# Fitting a minibinder to an archaeal split barrel

This site mixes two kinds of chemistry. Aromatic and aliphatic side chains on the target's strands lie among arginines, lysines and glutamates, so a binder must cover nonpolar surface without stranding charges away from water. The target is a general stress protein with an FMN-binding split barrel domain, from unclassified Candidatus Bathyarchaeota, and the sequence may cover just one domain.

Target: MERWWTGVEEIEGLSSAFKQARLVFMTTFRDGEEISRPMTNFNEDPYKMMWFPTERKSRKVEDIKKNPKVLITFPSEKADEYYEISGKAAFEDAEVTARKWKWWFLYWHPAQRKRFWFPGGGSSPDRMIINVHPESARLVKKD

Starting 82-residue minibinder: MIRIKLKVSKKEAKKLAKKIVKLFSIELKASKIDEDEDFDDDSDDVIFYAGAMARTKNGVNFLNITVRPADDDNVIVDIRLY

In silico complex, binder last:
Amino acid sequence: MERWWTGVEEIEGLSSAFKQARLVFMTTFRDGEEISRPMTNFNEDPYKMMWFPTERKSRKVEDIKKNPKVLITFPSEKADEYYEISGKAAFEDAEVTARKWKWWFLYWHPAQRKRFWFPGGGSSPDRMIINVHPESARLVKKD
Amino acid sequence: MIRIKLKVSKKEAKKLAKKIVKLFSIELKASKIDEDEDFDDDSDDVIFYAGAMARTKNGVNFLNITVRPADDDNVIVDIRLY
Repeated sequence: MERWWTGVEEIEGLSSAFKQARLVFMTTFRDGEEISRPMTNFNEDPYKMMWFPTERKSRKVEDIKKNPKVLITFPSEKADEYYEISGKAAFEDAEVTARKWKWWFLYWHPAQRKRFWFPGGGSSPDRMIINVHPESARLVKKD
Repeated sequence: MIRIKLKVSKKEAKKLAKKIVKLFSIELKASKIDEDEDFDDDSDDVIFYAGAMARTKNGVNFLNITVRPADDDNVIVDIRLY
């Protein structure tokens, strides 16, 4: 029997479920404990780098600085299954953060576009983006 | 899956969602949830998402809360448990 490694894991249903999941759950590791929170998801492709706007002062940012391992977890269409992506988190640079934060806010809250408008391009030191580079994924059955 | 829809005032929707998330976390002995993370709160926009994930010995359960406008003073809080 011959086995082939492709170097890319393909999991049935992962892309469809990820694209439909407006909430995903990011797990960080804090002092040996798994800490999870919801993250709004506009990413479409779980096999490519994902990005998530966040605030610099959040505890997840501190967790990631100490340990860049993260999990991204979200439900399957089947009630007894879920997907989990394992990856490494990093922070986006300030200039790209300012541009992507503006886009993300206007996409999510179009009625508030004029409130978000700042003279001079409007970056905020409190804004960060977490980039997650996926490394593997799995489909987990609850039974 | 359990799905519940509630019509509540705009002022109470975030407080209700926070209570549901907290109850879900306690009752399911969930993985630690970052209690310091705020919901996406928009003072001019009552549409937001909230949720929690619980890792139990029998697998993972999800709580998904979506808040949508209903009328001038009220919103629909749509709660789903997986």

Every structure and binding effect here is computed, and none is measured. Each mutant is built on and compared with the reference, the best design so far. Substitutions are always in the binder.

## 1. S31→K/M53→Q

Loop residue S31 grazes target E34, while M53, on strand 3, rests against target F25 and T73. The mutant underperforms in silico. It has no reliable pose, so the contacts cannot tell us which substitution is responsible.

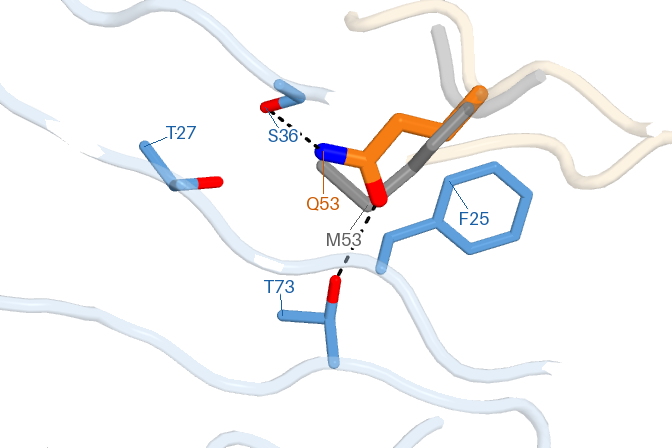
M53→Q near target F25, T27, S36 and T73, with the old side chain gray, the new one orange and target residues blue. Each close-up shows one of several predicted models, with close polar atoms joined by dashes; the text counts only contacts that most of the models share.

## 2. D41→I/Y49→L

Loop residue D41 has no stable partner, and Y49, on strand 3, lies against target R22 and L23. The pair is predicted to stabilize the complex and is carried forward. I41 meets target W108, L49 keeps L23, and binder F39 gains target L23 and P38. The added nonpolar contact probably helps, though neither substitution is isolated.

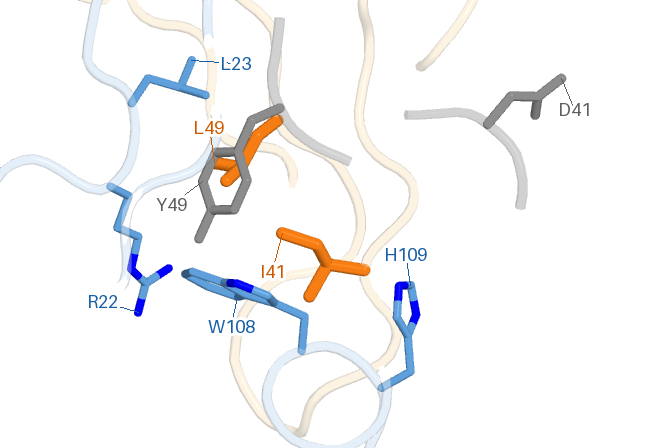
Y49→L and D41→I with target R22, L23, W108 and H109.

## 3. S43→N/M53→Q

Loop residue S43 touches target P110, and M53 covers target F25 and T73. The prediction is essentially unchanged, so the reference stays. N43 keeps P110, while Q53 keeps F25 and hydrogen-bonds to target T27, S36 and T73. Those bonds may simply repay the cost of desolvating an amide.

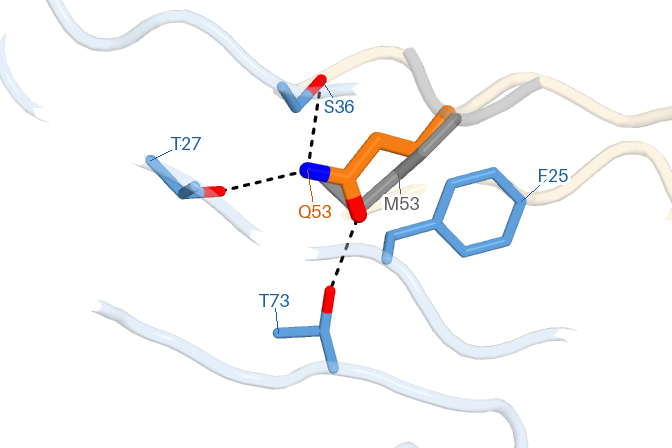
M53→Q with target F25, T27, S36 and T73.

## 4. S43→N/D44→E

S43 sits against target P110, and its neighbor D44 has no lasting contact. In silico, the mutant is level with the reference and is not kept. N43 preserves the proline contact and E44 finds no partner, as one might expect of conservative changes.

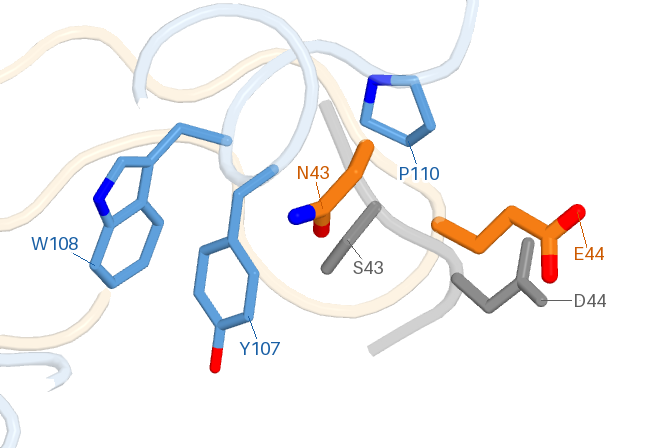
S43→N and D44→E near target Y107, W108 and P110.

## 5. E37→D/D44→E/M53→Q

Loop residue E37 pairs with target K60, D44 is unengaged, and M53 contacts target F25 and T73. Predicted stability hardly moves, and the reference stands. D37 bridges target R37 and K60, and Q53 hydrogen-bonds to target T27 and T73, but binder F39 loses target P38. Gains and losses may cancel.

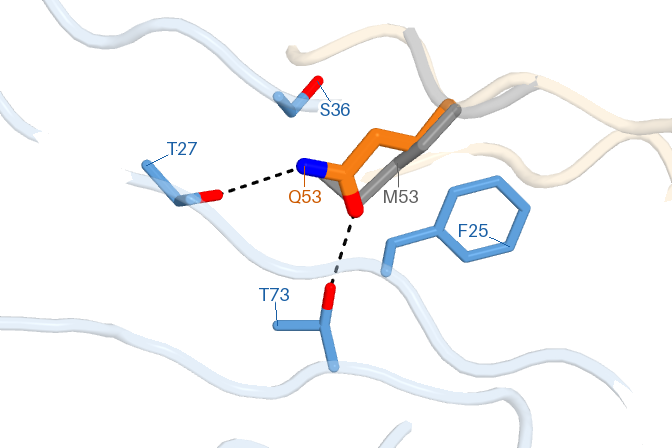
M53→Q among target F25, T27, S36 and T73.

## 6. I47→E

I47, on strand 3, makes no persistent target contact. This substitution is predicted to destabilize the complex. E47 does form a salt bridge with target R22, but binder V46 loses its contact with that arginine. An exposed ion pair may be worth less than a β-branched residue that supports the strand.

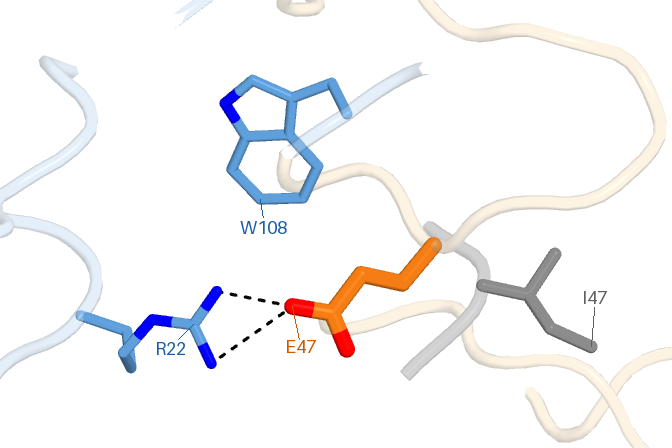
I47→E with target R22 and W108.

## 7. E37→D/S43→D

E37 forms a salt bridge with target K60, and S43 touches target P110. The mutant underperforms the reference in silico. D37 pairs with target R37 and K60, but D43 leaves P110, and binder F39 loses target L23, P38 and M39. Since D37 was tolerated in mutant 5, the new charge at 43 is the likelier culprit.

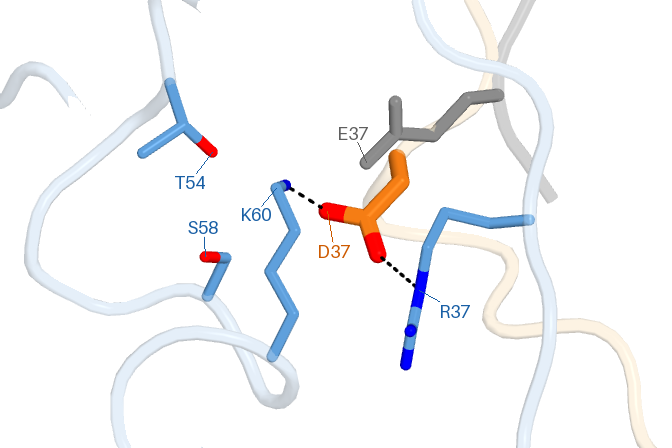
E37→D with target R37, T54, S58 and K60, the old binder superposed on the new pose.

## 8. L28→M/S43→N/N64→I

L28, in helix 1, has no steady partner, S43 touches target P110, and N64, on strand 4, brushes target L23. Together the substitutions outperform in silico, giving a new reference. I64 lies against target F25 and P75, and binder L49 gains target W108. M28 remains unengaged and N43 keeps P110, so the new hydrophobic contact at 64 is the plausible, though unisolated, cause.

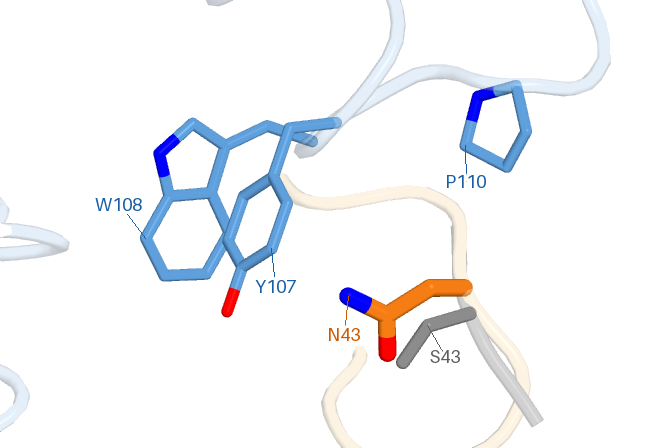
S43→N beside target Y107, W108 and P110.

## 9. E35→D/D36→E

In the acidic loop, E35 grazes target R59 and D36 pairs with target K60. Swapping them makes no appreciable predicted difference and is not retained. D35 is unengaged and E36 only skims target P38. A new hydrogen bond from binder D42 to target H109 may offset the lost ion pair.

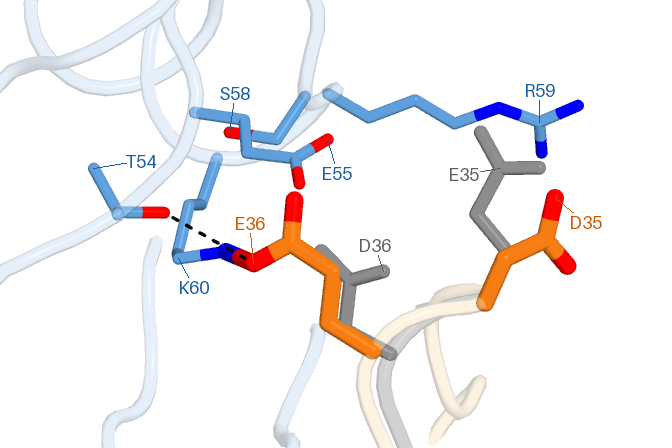
E35→D and D36→E near target E55, S58, R59 and K60.

## 10. T56→D/I64→N

T56, on strand 3, has no regular partner, whereas I64 covers target F25 and P75. The model predicts a less stable complex. D56 finds nothing, N64 merely brushes target L23, and binder I41 and L49 both lose target W108. This fits mutant 8 in suggesting that 64 should be hydrophobic, although D56 may contribute.

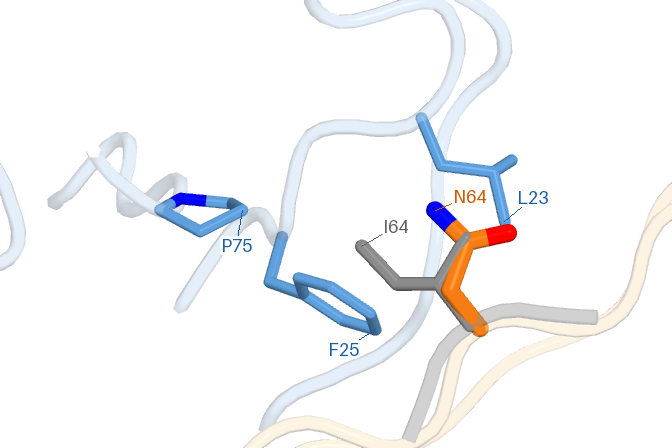
I64→N with target L23, F25 and P75.

## 11. S31→K/F62→L

S31 now lacks a stable contact, while F62, on strand 4, spans target F25, T73, F74, P75 and Y82. This mutant outperforms in silico and becomes the reference. K31 pairs with target E33 and lies along target I35, and L62 keeps all but Y82. Binder I33 gains target R37, although binder K32 and D34 lose backbone hydrogen bonds to target S36. The ion pair, the smaller side chain or both may help. Lysine at 31 is evidently acceptable here, despite mutant 1.

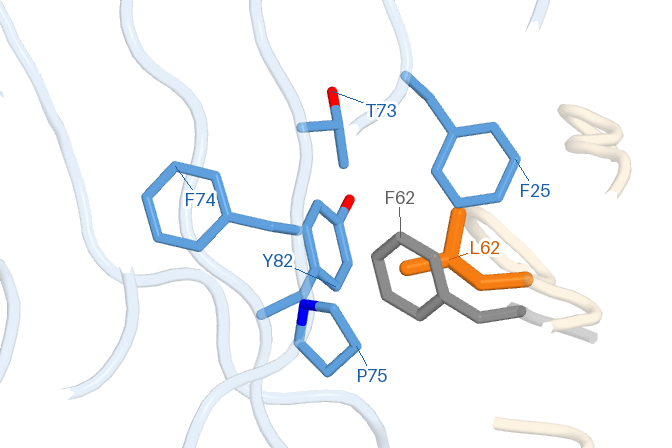
F62→L with target F25, T73, F74, P75 and Y82.

## 12. K32→P

Loop residue K32 has no consistent target contact in this reference. Proline here is predicted to destabilize the complex severely, and no dependable pose emerges. Its restricted backbone and missing amide hydrogen may distort the loop between the interface residues K31 and I33.

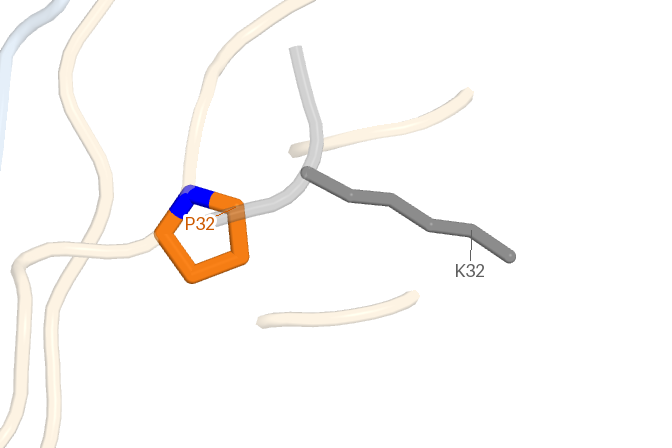
K32→P, superposed on the earlier design's pose, with no target residue close enough to draw.

## 13. E37→D/D42→I

E37 skims target P38, while loop residue D42 touches target H109 and shares a backbone hydrogen bond with target W108. The combination underperforms in silico. D37 again bridges target R37 and K60, and I42 moves its backbone bond to H109. Binder K31 and I33 lose target E33 and R37, respectively, so a rearranged loop may cost more than it gains.

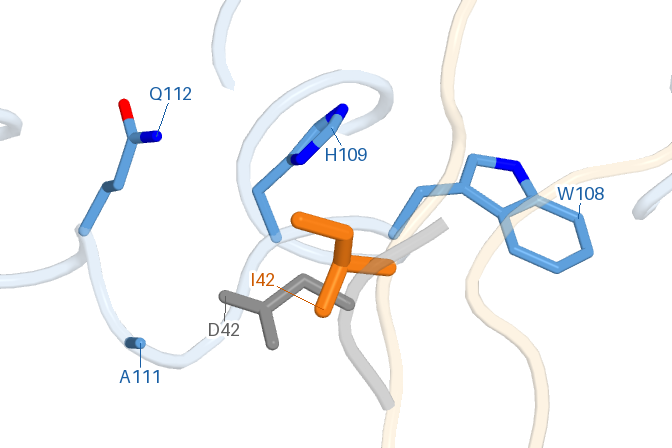
D42→I with target W108, H109, A111 and Q112.

## 14. T66→E

T66, on strand 4, has no lasting target partner. The substitution is predicted to stabilize the complex and is kept. E66 forms a salt bridge with target R22, while binder D45 loses its own. Binder E47 reached the same arginine without benefit, so the carboxylate's placement seems to matter more than the mere presence of an ion pair.

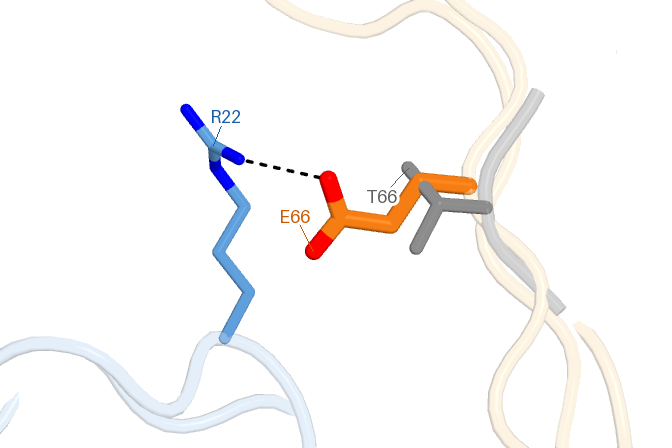
T66→E with target R22.

## 15. I33→E/L63→Y

Loop residue I33 leans on target R37, and L63, on strand 4, grazes target F25. In silico, the mutant underperforms by a wide margin. E33 pairs with target R30, but binder K31, D34 and E35 lose salt bridges to target E33, R59 and R37, respectively. Y63 still only grazes F25. Another acid may disrupt the loop, or tyrosine may disturb the fold.

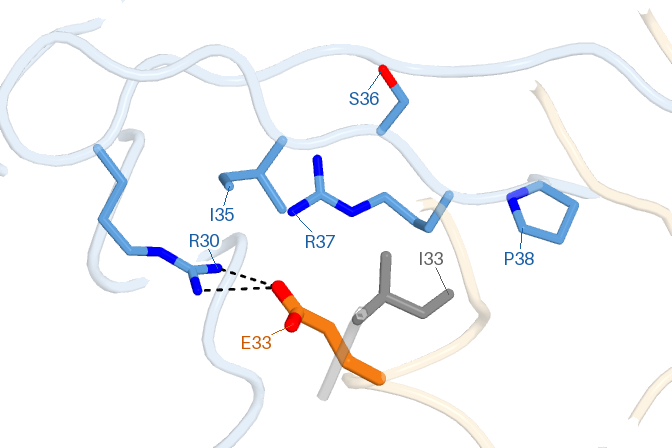
I33→E with target R30, I35, S36, R37 and P38.

## 16. I41→M/V46→D

I41 rests on target W108, and loop residue V46 brushes target R22. Destabilization is predicted. Neither new side chain holds a contact, the pose shifts, and binder I33 and E35 lose their interactions with target R37. Flexible methionine may anchor the loop less well than isoleucine, though D46 could also be responsible.

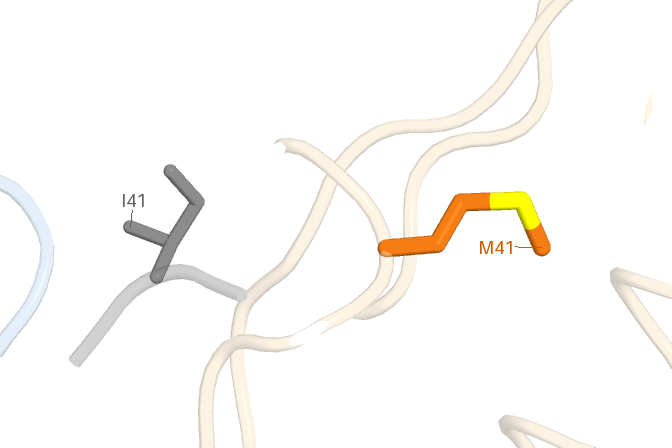
I41→M, the old binder superposed on the new pose, with no target residue close enough to draw.

## 17. G51→A/L63→Y

G51, on strand 3, lies just within reach of target L23, F25 and P38, and L63 grazes F25. The mutant strongly underperforms in silico and cannot be placed with confidence. There may be no room for a methyl group at 51, but Y63, shared with mutant 15, is also suspect.

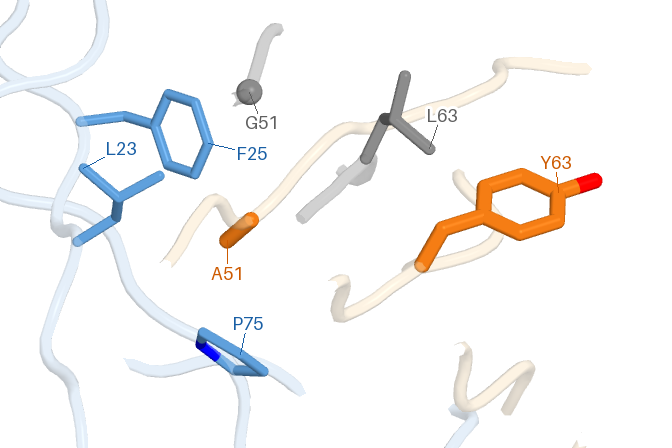
G51→A and L63→Y with target L23, F25 and P75, superposed on the earlier design's pose.

## 18. E35→S/I41→E/V46→G

E35 now bridges target R37 and K60 and hydrogen-bonds to the backbone of target R59 and K60. I41 contacts target W108, and V46 brushes target R22. These substitutions are predicted to destabilize the complex. None of the new residues holds a contact, and the pose shifts. Losing both a charged and a hydrophobic anchor is the likely reason.

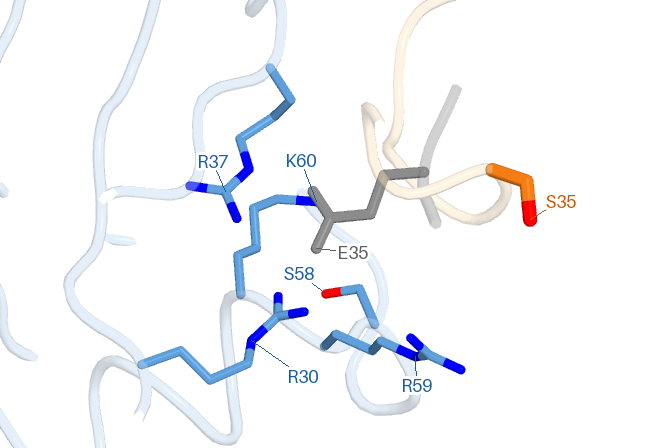
E35→S near target R30, R37, S58, R59 and K60.

## What the target wants

The best design is mutant 14, carrying L28→M/S31→K/D41→I/S43→N/Y49→L/F62→L/N64→I/T66→E. It far outperforms the starting binder in silico, with a confidently predicted interface.

Final sequence: MIRIKLKVSKKEAKKLAKKIVKLFSIEMKAKKIDEDEDFDIDNDDVIFLAGAMARTKNGVNLLIIEVRPADDDNVIVDIRLY

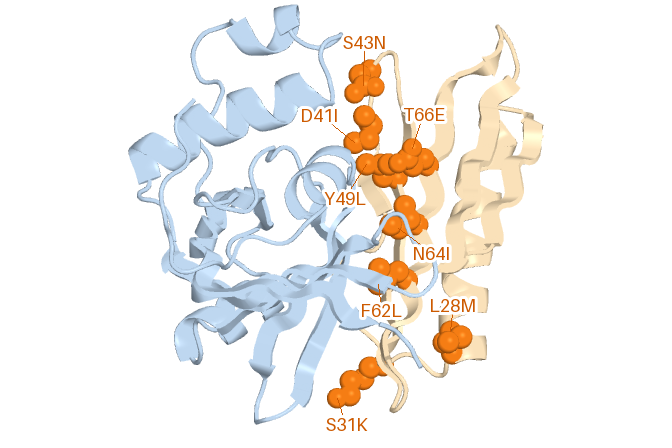
The final complex, with the target pale blue, the binder pale orange and side chains that differ from the start as orange spheres.

The predictions favor a hydrophobic center. Binder F39, L49, M53, L62 and I64 cover the patch around target L23, F25, P38, T73 and P75, while binder I41 meets target W108. Glutamine can serve at 53, where target hydroxyls are available. At 43, a small neutral residue suits target P110.

Around that center, they favor well-placed charges: binder K31 against target E33, binder R55 against target E34 and E84, binder D34 and E35 against target R37, R59 and K60, and binder E66 against target R22. Of these, only E66 is supported by a single substitution.

The predictions argue against binder proline at 32 and glutamate at 47. Less certainly, because other changes came with them, they disfavor tyrosine at 63, alanine at 51, acids at 33 and 43, and replacing I41 or I64. A new salt bridge does not by itself predict better binding, especially when existing contacts are lost along the way.